Designing a minibinder for a DUF3253 domain protein

The target is a DUF3253 domain-containing protein from Novosphingobium, and the sequence used here may be one domain of it.

Target sequence: MKVDQRGARSEIVVDAELVNWMLVRDIDPFDHAKVRVRLAGQILKDRLGRFADRSWIITSPVRSRRHLIAAGAVVRTHGSTYRLLRRSDREDLELD

The starting binder is a helical protein of 67 residues: SEERLKEIKEQLINLFSGVYGGDIYIKKIKEVATEEELKKLIKEMSSDEKAKTIKIQLKFILYVFFN

Backbone model:
């Protein structure tokens, strides 16, 4: 069935959108050379009903950094998948 | 401003609603009267060992609203 085949061909369900988003980097406590990257921003259209629109959130770490994380991208975290809208004018946050 | 203070408090209260023992922090947040007092309280909480599980979220709130 065409719908099943397209869904099975790695179509990613978007759980919410993030606007005014930025990257948050911190050091992995189990691998000192490895940096964990999270998204932070204002959530919109949260399909799971967790947060009101425009709430500021920080996500779980991003699953893969092989792809460019930019406006328009769909990014998977360990918790949810986000469509990224306009990037924040703020600098990315780095935690150590 | 009073509106900004309310917005920041709402974010903090939502954050601590998901935290074990968070009621004590929520009470402190509700008692704050000014943004300067709230900033000081957030800095104190971000250094508190009992709040270590949400330290990154507290630092993020400081960054968004006070930087």
């Amino acid at each position: 069935m065409k719908v099943d085949q397209r869904g099975a061909r790695s179509e990613i369900v978007v759980d919410a959108e993030l606007v005014n988003w930025m990257l948050v980097r911190d050091i992995d406590p189990f691998d000192h050379a490895k940096v964990r990257v999270r998204l932070a921003g204002q959530i919109l259209k949260d399909r799971l009903g967790r947060f009101a629109d425009r709430s500021w959130i920080i996500t779980s770490p991003v699953r893969s950094r092989r792809h460019l994380i930019a406006a328009g991208a769909v990014v998977r975290t360990h918790g949810s998948t986000y469509r990224l809208l306009r990037r924040s004018d703020r600098e990315d946050l780095e935690l150590d | 401003s009073e509106e900004r203070l309310k917005e920041i408090k709402e974010q903090l209260i939502n954050l601590f609603s998901g935290v074990y023992g968070g009621d004590i922090y929520i009470k402190k947040i509700k008692e704050v009267a000014t943004e300067e007092e709230l900033k000081k309280l957030i800095k104190e909480m971000s250094s508190d060992e009992k709040a270590k599980t949400i330290k990154i979220q507290l630092k993020f709130i400081l960054y968004v609203f006070f930087n």

The site spans several target strands and nearby loops, including Met22, Ala40, Trp56, Ile58, Arg90, Leu93 and Leu95. The starting binder meets it mainly through helix 4. Its Phe60 lies against Met22, Ala40, Trp56, Ile58 and Leu93, flanked by binder residues Ile56, Lys59, Tyr63, Val64 and Phe65.

All structures here are computed, and the effect of each change is inferred from them rather than measured. Each variant is made from the best design so far and compared with it. Swaps always refer to the binder.

1. F60L, Y63F and V64I together leave the ranking about where it was. Leu60 loses the target's Met22, Ile58 and Leu93 but gains Ile57. Phe63 keeps its packing, though without a hydroxyl it cannot hydrogen-bond to the target's Glu91 backbone, while Ile64 adds packing against Arg90. These hydrophobic replacements seem tolerated as a set, and the starting design stays.

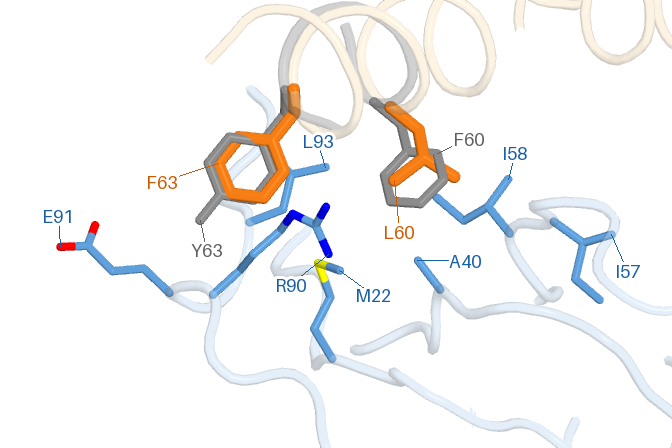
F60L and Y63F near the target's Met22, Ala40, Arg90 and Leu93, with old side chains gray, new ones orange and target residues blue. In every panel, a dashed line is a polar contact in that particular model; some don't hold up in repeat predictions, and the text doesn't count them.

2. Q11Y with Q57M is predicted to impair binding. The binder's Gln11, on helix 1, only grazes the target's Ser55 and Trp56, and its Gln57 only grazes Ile58. With tyrosine and methionine there, the model cannot place the binder reliably, so contacts offer no explanation. Neither swap is kept.

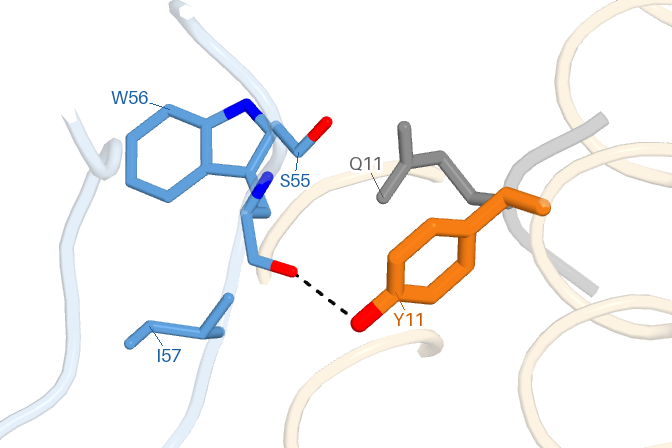
Q11Y beside the target's Ser55, Trp56 and Ile57.

3. The variant with I56L and K59Y ranks lower. Both binder positions still rest on the target's Leu95, and Leu56 also reaches Arg38 and Ile58. The binder's Gln57 even gains a hydrogen bond to the Ile58 backbone. These added contacts do not explain the decline, and the pair is dropped.

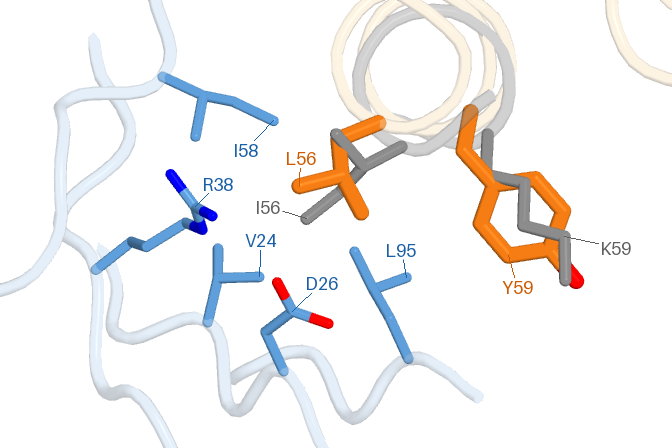
I56L and K59Y near the target's Asp26, Arg38, Ile58 and Leu95.

4. Q11N, G18R and I56D are together predicted to boost binding greatly. Asn11 hydrogen-bonds to the backbone of the target's Trp56, and Arg18 to that of Arg50, where glycine made no lasting contact. The binder's Asp56 retains the contact with Leu95 and forms salt bridges to the target's Arg36 and Arg38, which plausibly outweigh repulsion from nearby Asp26. No swap can be credited alone, and all three are carried forward.

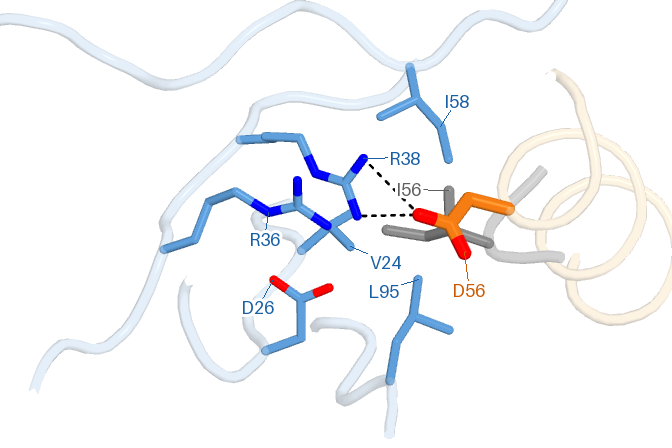
I56D among the target's Asp26, Arg36, Arg38 and Leu95.

5. With E7Q, N11H and F60S, the design ranks far lower and has no dependable placement. The binder's Glu7 was peripheral, but Asn11 made a backbone hydrogen bond and Phe60 covered the target's hydrophobic patch. A small, polar serine would probably leave that patch poorly filled, although the other swaps may contribute. All are discarded.

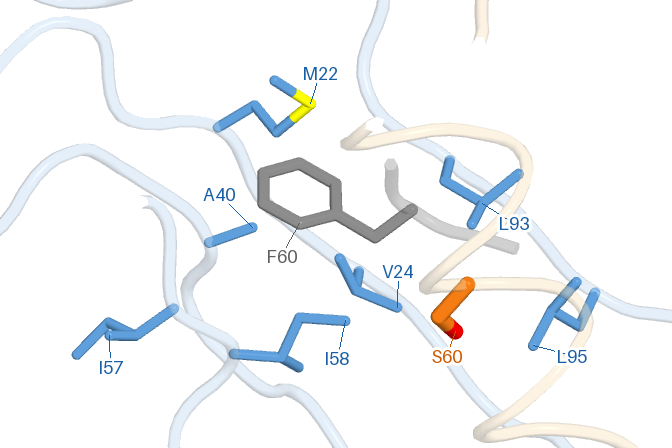
F60S facing the target's Met22, Ala40, Ile57, Ile58 and Leu93.

6. Combining R18Q, Q57V and V64E is predicted to diminish binding sharply. The model finds no convincing arrangement, so only the old contacts can guide us. Arg18 bonded to the target's Arg50 backbone, Gln57 hardly met the target, and Val64 packed against Trp56. Putting a carboxylate against that ring is one plausible cost. The best design so far stands.

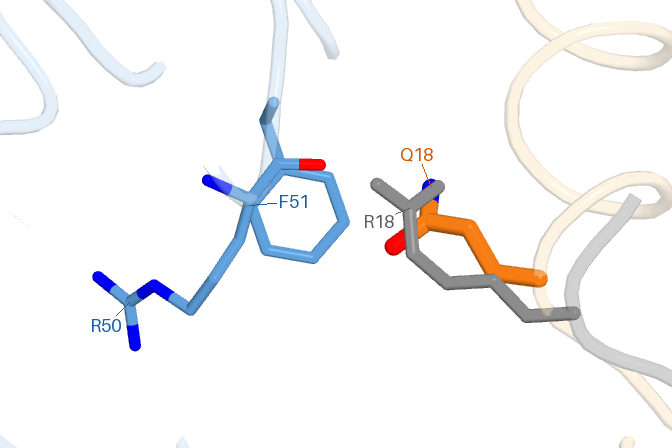
R18Q near the target's Arg50 and Phe51, with the variant laid onto the earlier design's pose.

7. N11H, V64S and F65L together rank far lower, leaving the binder's position uncertain. All three original residues engage the target's Trp56: Asn11 through its backbone, Val64 and Phe65 through packing. Disturbing several sides of this tryptophan at once may be too much, and the swaps are set aside.

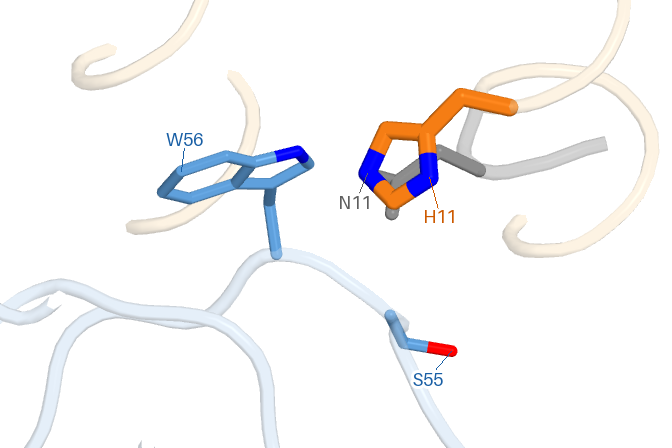
N11H next to the target's Ser55 and Trp56.

8. The pair Q57F and K59E is predicted to impair binding severely, and no reliable complex emerges. The binder's Gln57 had only brushed the target's Ile58, while Lys59 packed against Leu95. Glutamate shortens that side chain and reverses its charge near the target's acidic tail, which could be unfavorable, but the new phenylalanine could equally be responsible. Neither is retained.

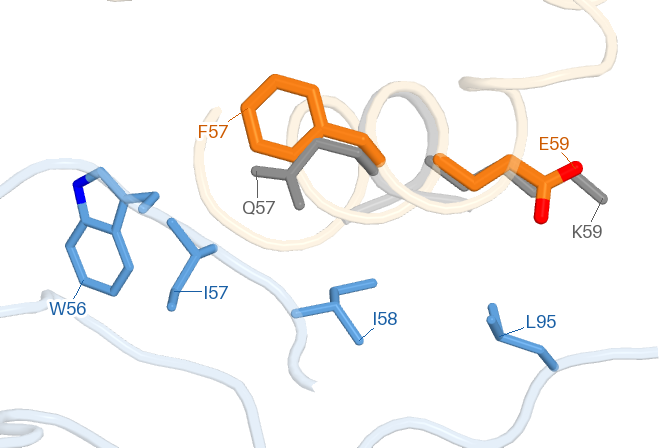
Q57F and K59E near the target's Trp56, Ile58 and Leu95, with the variant superimposed on the earlier design's pose.

9. E10D with F60L is predicted to improve binding. Neither acid at binder position 10 makes a lasting target contact. Leu60 gives up the target's Met22 and Leu93 while holding Ala40, Trp56, Ile57 and Ile58. Leucine may sit more comfortably on these strands, though it brought no net gain in variant 1, and an indirect effect of Asp10 remains possible. Both swaps enter the best design so far.

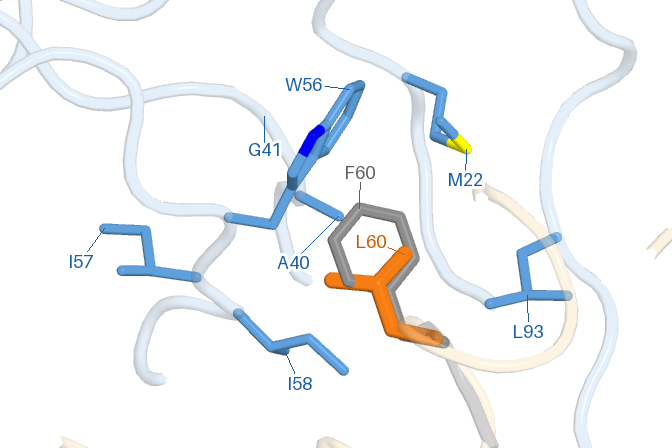
F60L among the target's Met22, Ala40, Trp56, Ile57, Ile58 and Leu93.

10. A variant carrying N11L and Y63E ranks much lower and cannot be placed with confidence. Leucine has no amide to reproduce Asn11's hydrogen bond to the target's Trp56 backbone. Glutamate replaces a ring that lay against Met22, Arg90 and Leu93, and may bring negative charge near the target's Glu91 and Asp92. Either could matter, and both are dropped.

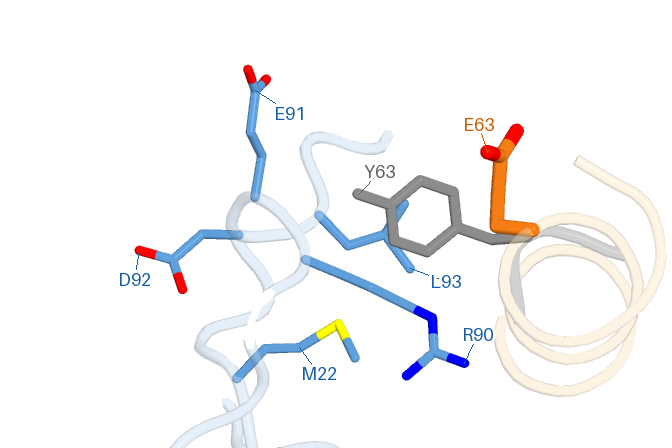
Y63E near the target's Met22, Arg90, Glu91, Asp92 and Leu93, with the variant overlaid on the earlier design's pose.

11. R18L, on its own, is predicted to boost binding. The binder's Arg18 packed against the target's Arg50 and bonded to its backbone, whereas Leu18 lies against Phe51. The binder's Asn14 also gains a hydrogen bond to the Ala52 backbone. A hydrophobic partner for Phe51, with one fewer positive charge beside Arg50, probably helps helix 1 settle against this loop. Leu18 is carried forward.

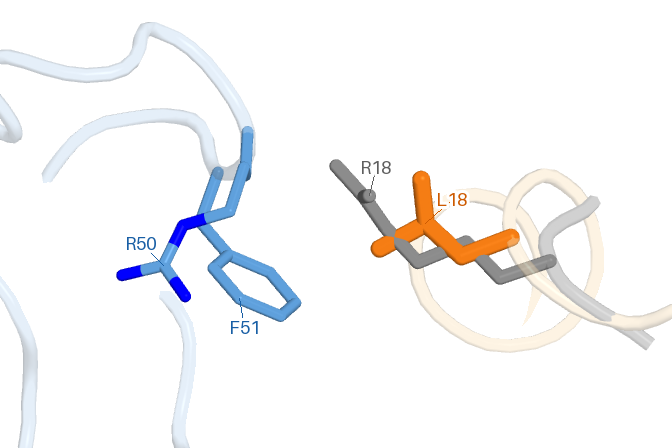
R18L beside the target's Arg50 and Phe51.

12. Restoring three starting residues with D10E, N11Q and L60F makes the design rank far lower. Position 10 remains out of contact, Gln11 keeps the contacts of Asn11, and Phe60 regains the target's Met22 and Leu93 while losing Ile58. The clearest loss is at the binder's unchanged Asn14, which lets go of Arg50, Phe51 and Ala52. Longer side chains may shift helix 1 away from this loop. The reversions are not kept.

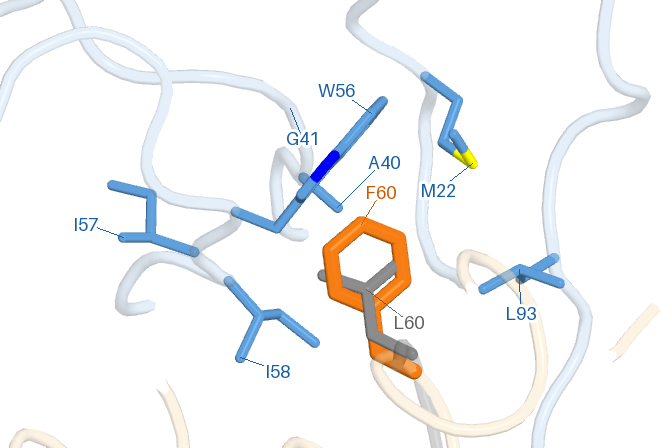
L60F among the target's Met22, Ala40, Trp56, Ile58 and Leu93.

13. Q57K and Y63F together are predicted to diminish binding greatly. Lys57 stays at the margin of the target's Ile58, and Phe63 packs as tyrosine did but loses the Glu91 hydrogen bond. Elsewhere, the binder's Asn11 stops packing on Ser55 and Trp56, and Asn14 loses its bond to Arg50. Since Phe63 was tolerated in variant 1, the missing hydroxyl may not be the main cause. The pair is discarded.

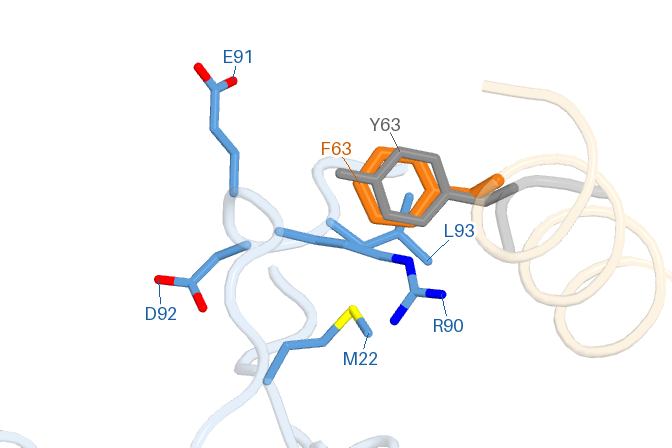
Y63F beside the target's Met22, Arg90, Glu91 and Leu93.

14. L60A, Y63H and V64I together rank much lower, with no trustworthy arrangement of the two proteins. Alanine removes most of the side chain that met the target's Ala40, Trp56, Ile57 and Ile58, and histidine offers Met22 and Leu93 a smaller, more polar ring. Ile64 was tolerated in variant 1, so lost hydrophobic cover seems the likelier cause. None is adopted.

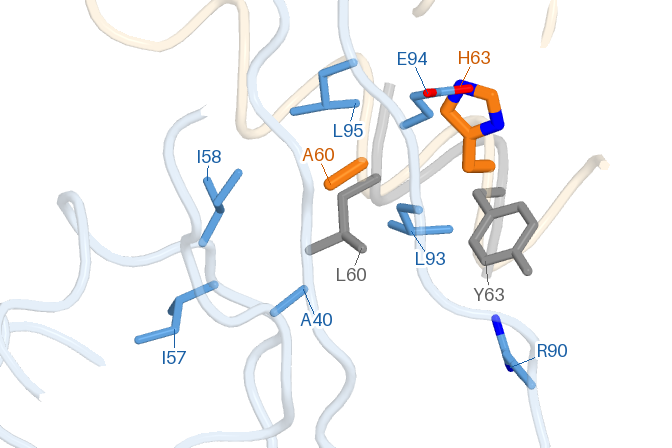
Y63H and L60A near the target's Ala40, Ile57, Ile58, Arg90 and Leu93.

15. Introducing N11Y and V64Y is predicted to impair binding heavily, and the binder's placement becomes unreliable. Both original residues are compact and sit against the target's Trp56, where two large rings may not fit. Tyr11 also featured in the decline of variant 2, though never alone. The best design so far is unchanged.

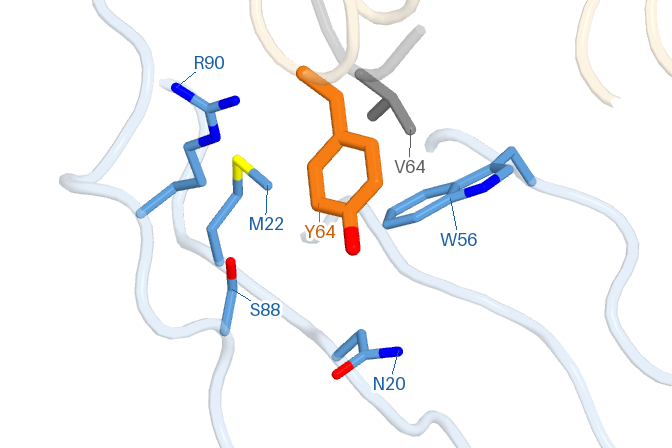
V64Y near the target's Met22, Trp56 and Arg90.

16. E7D, N14S and Y63T leave predicted binding essentially unchanged. Asp7 loses a faint contact with the target's Gln42. Ser14 still meets Phe51 but lacks the backbone bonds to Arg50 and Ala52, and Thr63 merely skims Arg90 and Leu93. The contacts do not explain why so much can go at no apparent cost, which cautions against calling Asn14 or Tyr63 essential. The swaps are not carried forward.

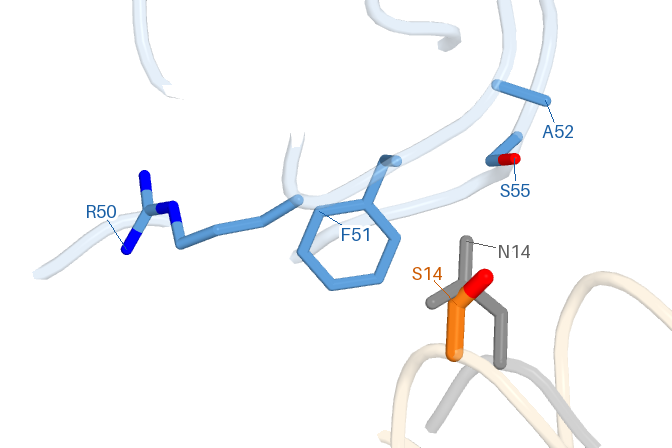
N14S beside the target's Arg50, Phe51, Ala52 and Ser55.

17. The single swap F65I ranks lower. Phe65 packed against the target's Trp56, but Ile65 makes no lasting target contact. The binder's Asn14 and Leu18 also leave Phe51, and a new salt bridge from its Glu7 to the target's Arg54 does not make up the difference. The aromatic ring probably supplies reach that isoleucine lacks, and may steady the whole binder. Phe65 stays.

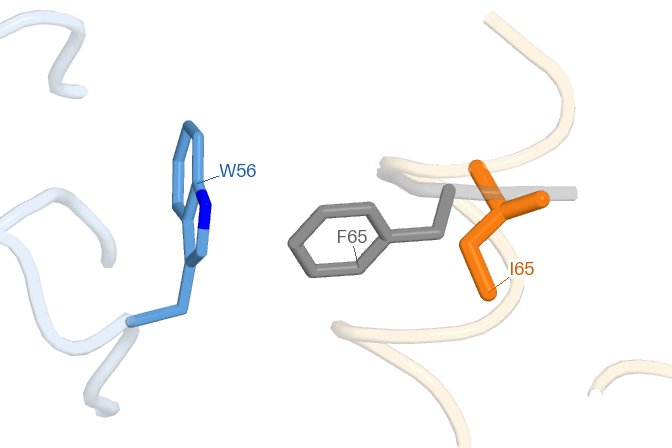
F65I next to the target's Trp56.

18. L15T, I42G and I61L are predicted to diminish binding substantially. Thr15 still just brushes the target's Phe51, position 42 remains out of contact, and Leu61 packs more closely on Trp56. However, the binder's Asn11 and Asn14 lose packing, and its Lys52 pairs with the target's Asp26 while approaching the like charges of Arg36 and Arg38. Glycine in helix 3 and threonine in helix 1 may loosen the binder's own fold. These swaps are dropped.

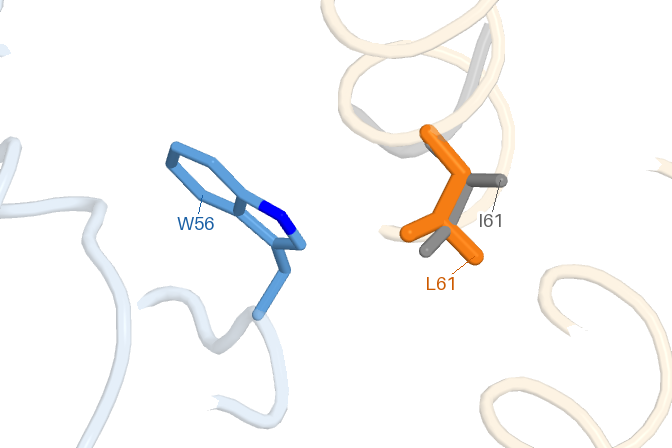
I61L next to the target's Trp56.

The best design overall is variant 11, which carries E10D, Q11N, G18L, I56D and F60L. It ranks far higher than the start, and its interface is predicted with confidence.

Final sequence: SEERLKEIKDNLINLFSLVYGGDIYIKKIKEVATEEELKKLIKEMSSDEKAKTIKDQLKLILYVFFN

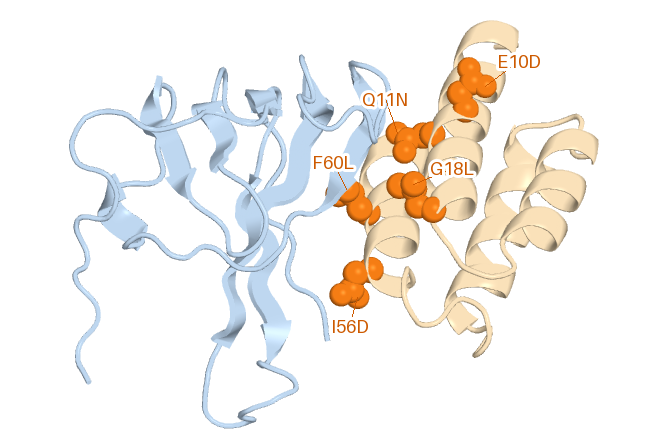
The whole final complex, with the target pale blue, the binder pale orange and the side chains that differ from the start shown as orange spheres.

The predictions favor a binder that surrounds the target's Trp56 using two helices. On helix 4, they favor a medium-sized hydrophobic residue such as leucine at position 60, a compact hydrophobic one at 64 and phenylalanine at 65. Aspartate at binder position 56 complements the target's Arg36 and Arg38, while Lys59 rests on Leu95. Tyr63 covers Met22, Arg90 and Leu93, though phenylalanine and threonine were each tolerated there in one combination.

On helix 1, the predictions favor asparagine at position 11, bonding to the target's Trp56 backbone, and leucine at 18, against Phe51. A small polar residue at 14 meets the same loop as Leu18.

The predictions disfavor shrinking position 60 to serine or alanine, placing rings at 11, putting polar or bulky residues at 64, and replacing Phe65 with isoleucine. Every variant that changed the binder's Gln57 or Lys59 also ranked lower, and changes away from the interface warrant care. Only the effects of R18L and F65I were isolated, so the other preferences rest on combined swaps and are less certain.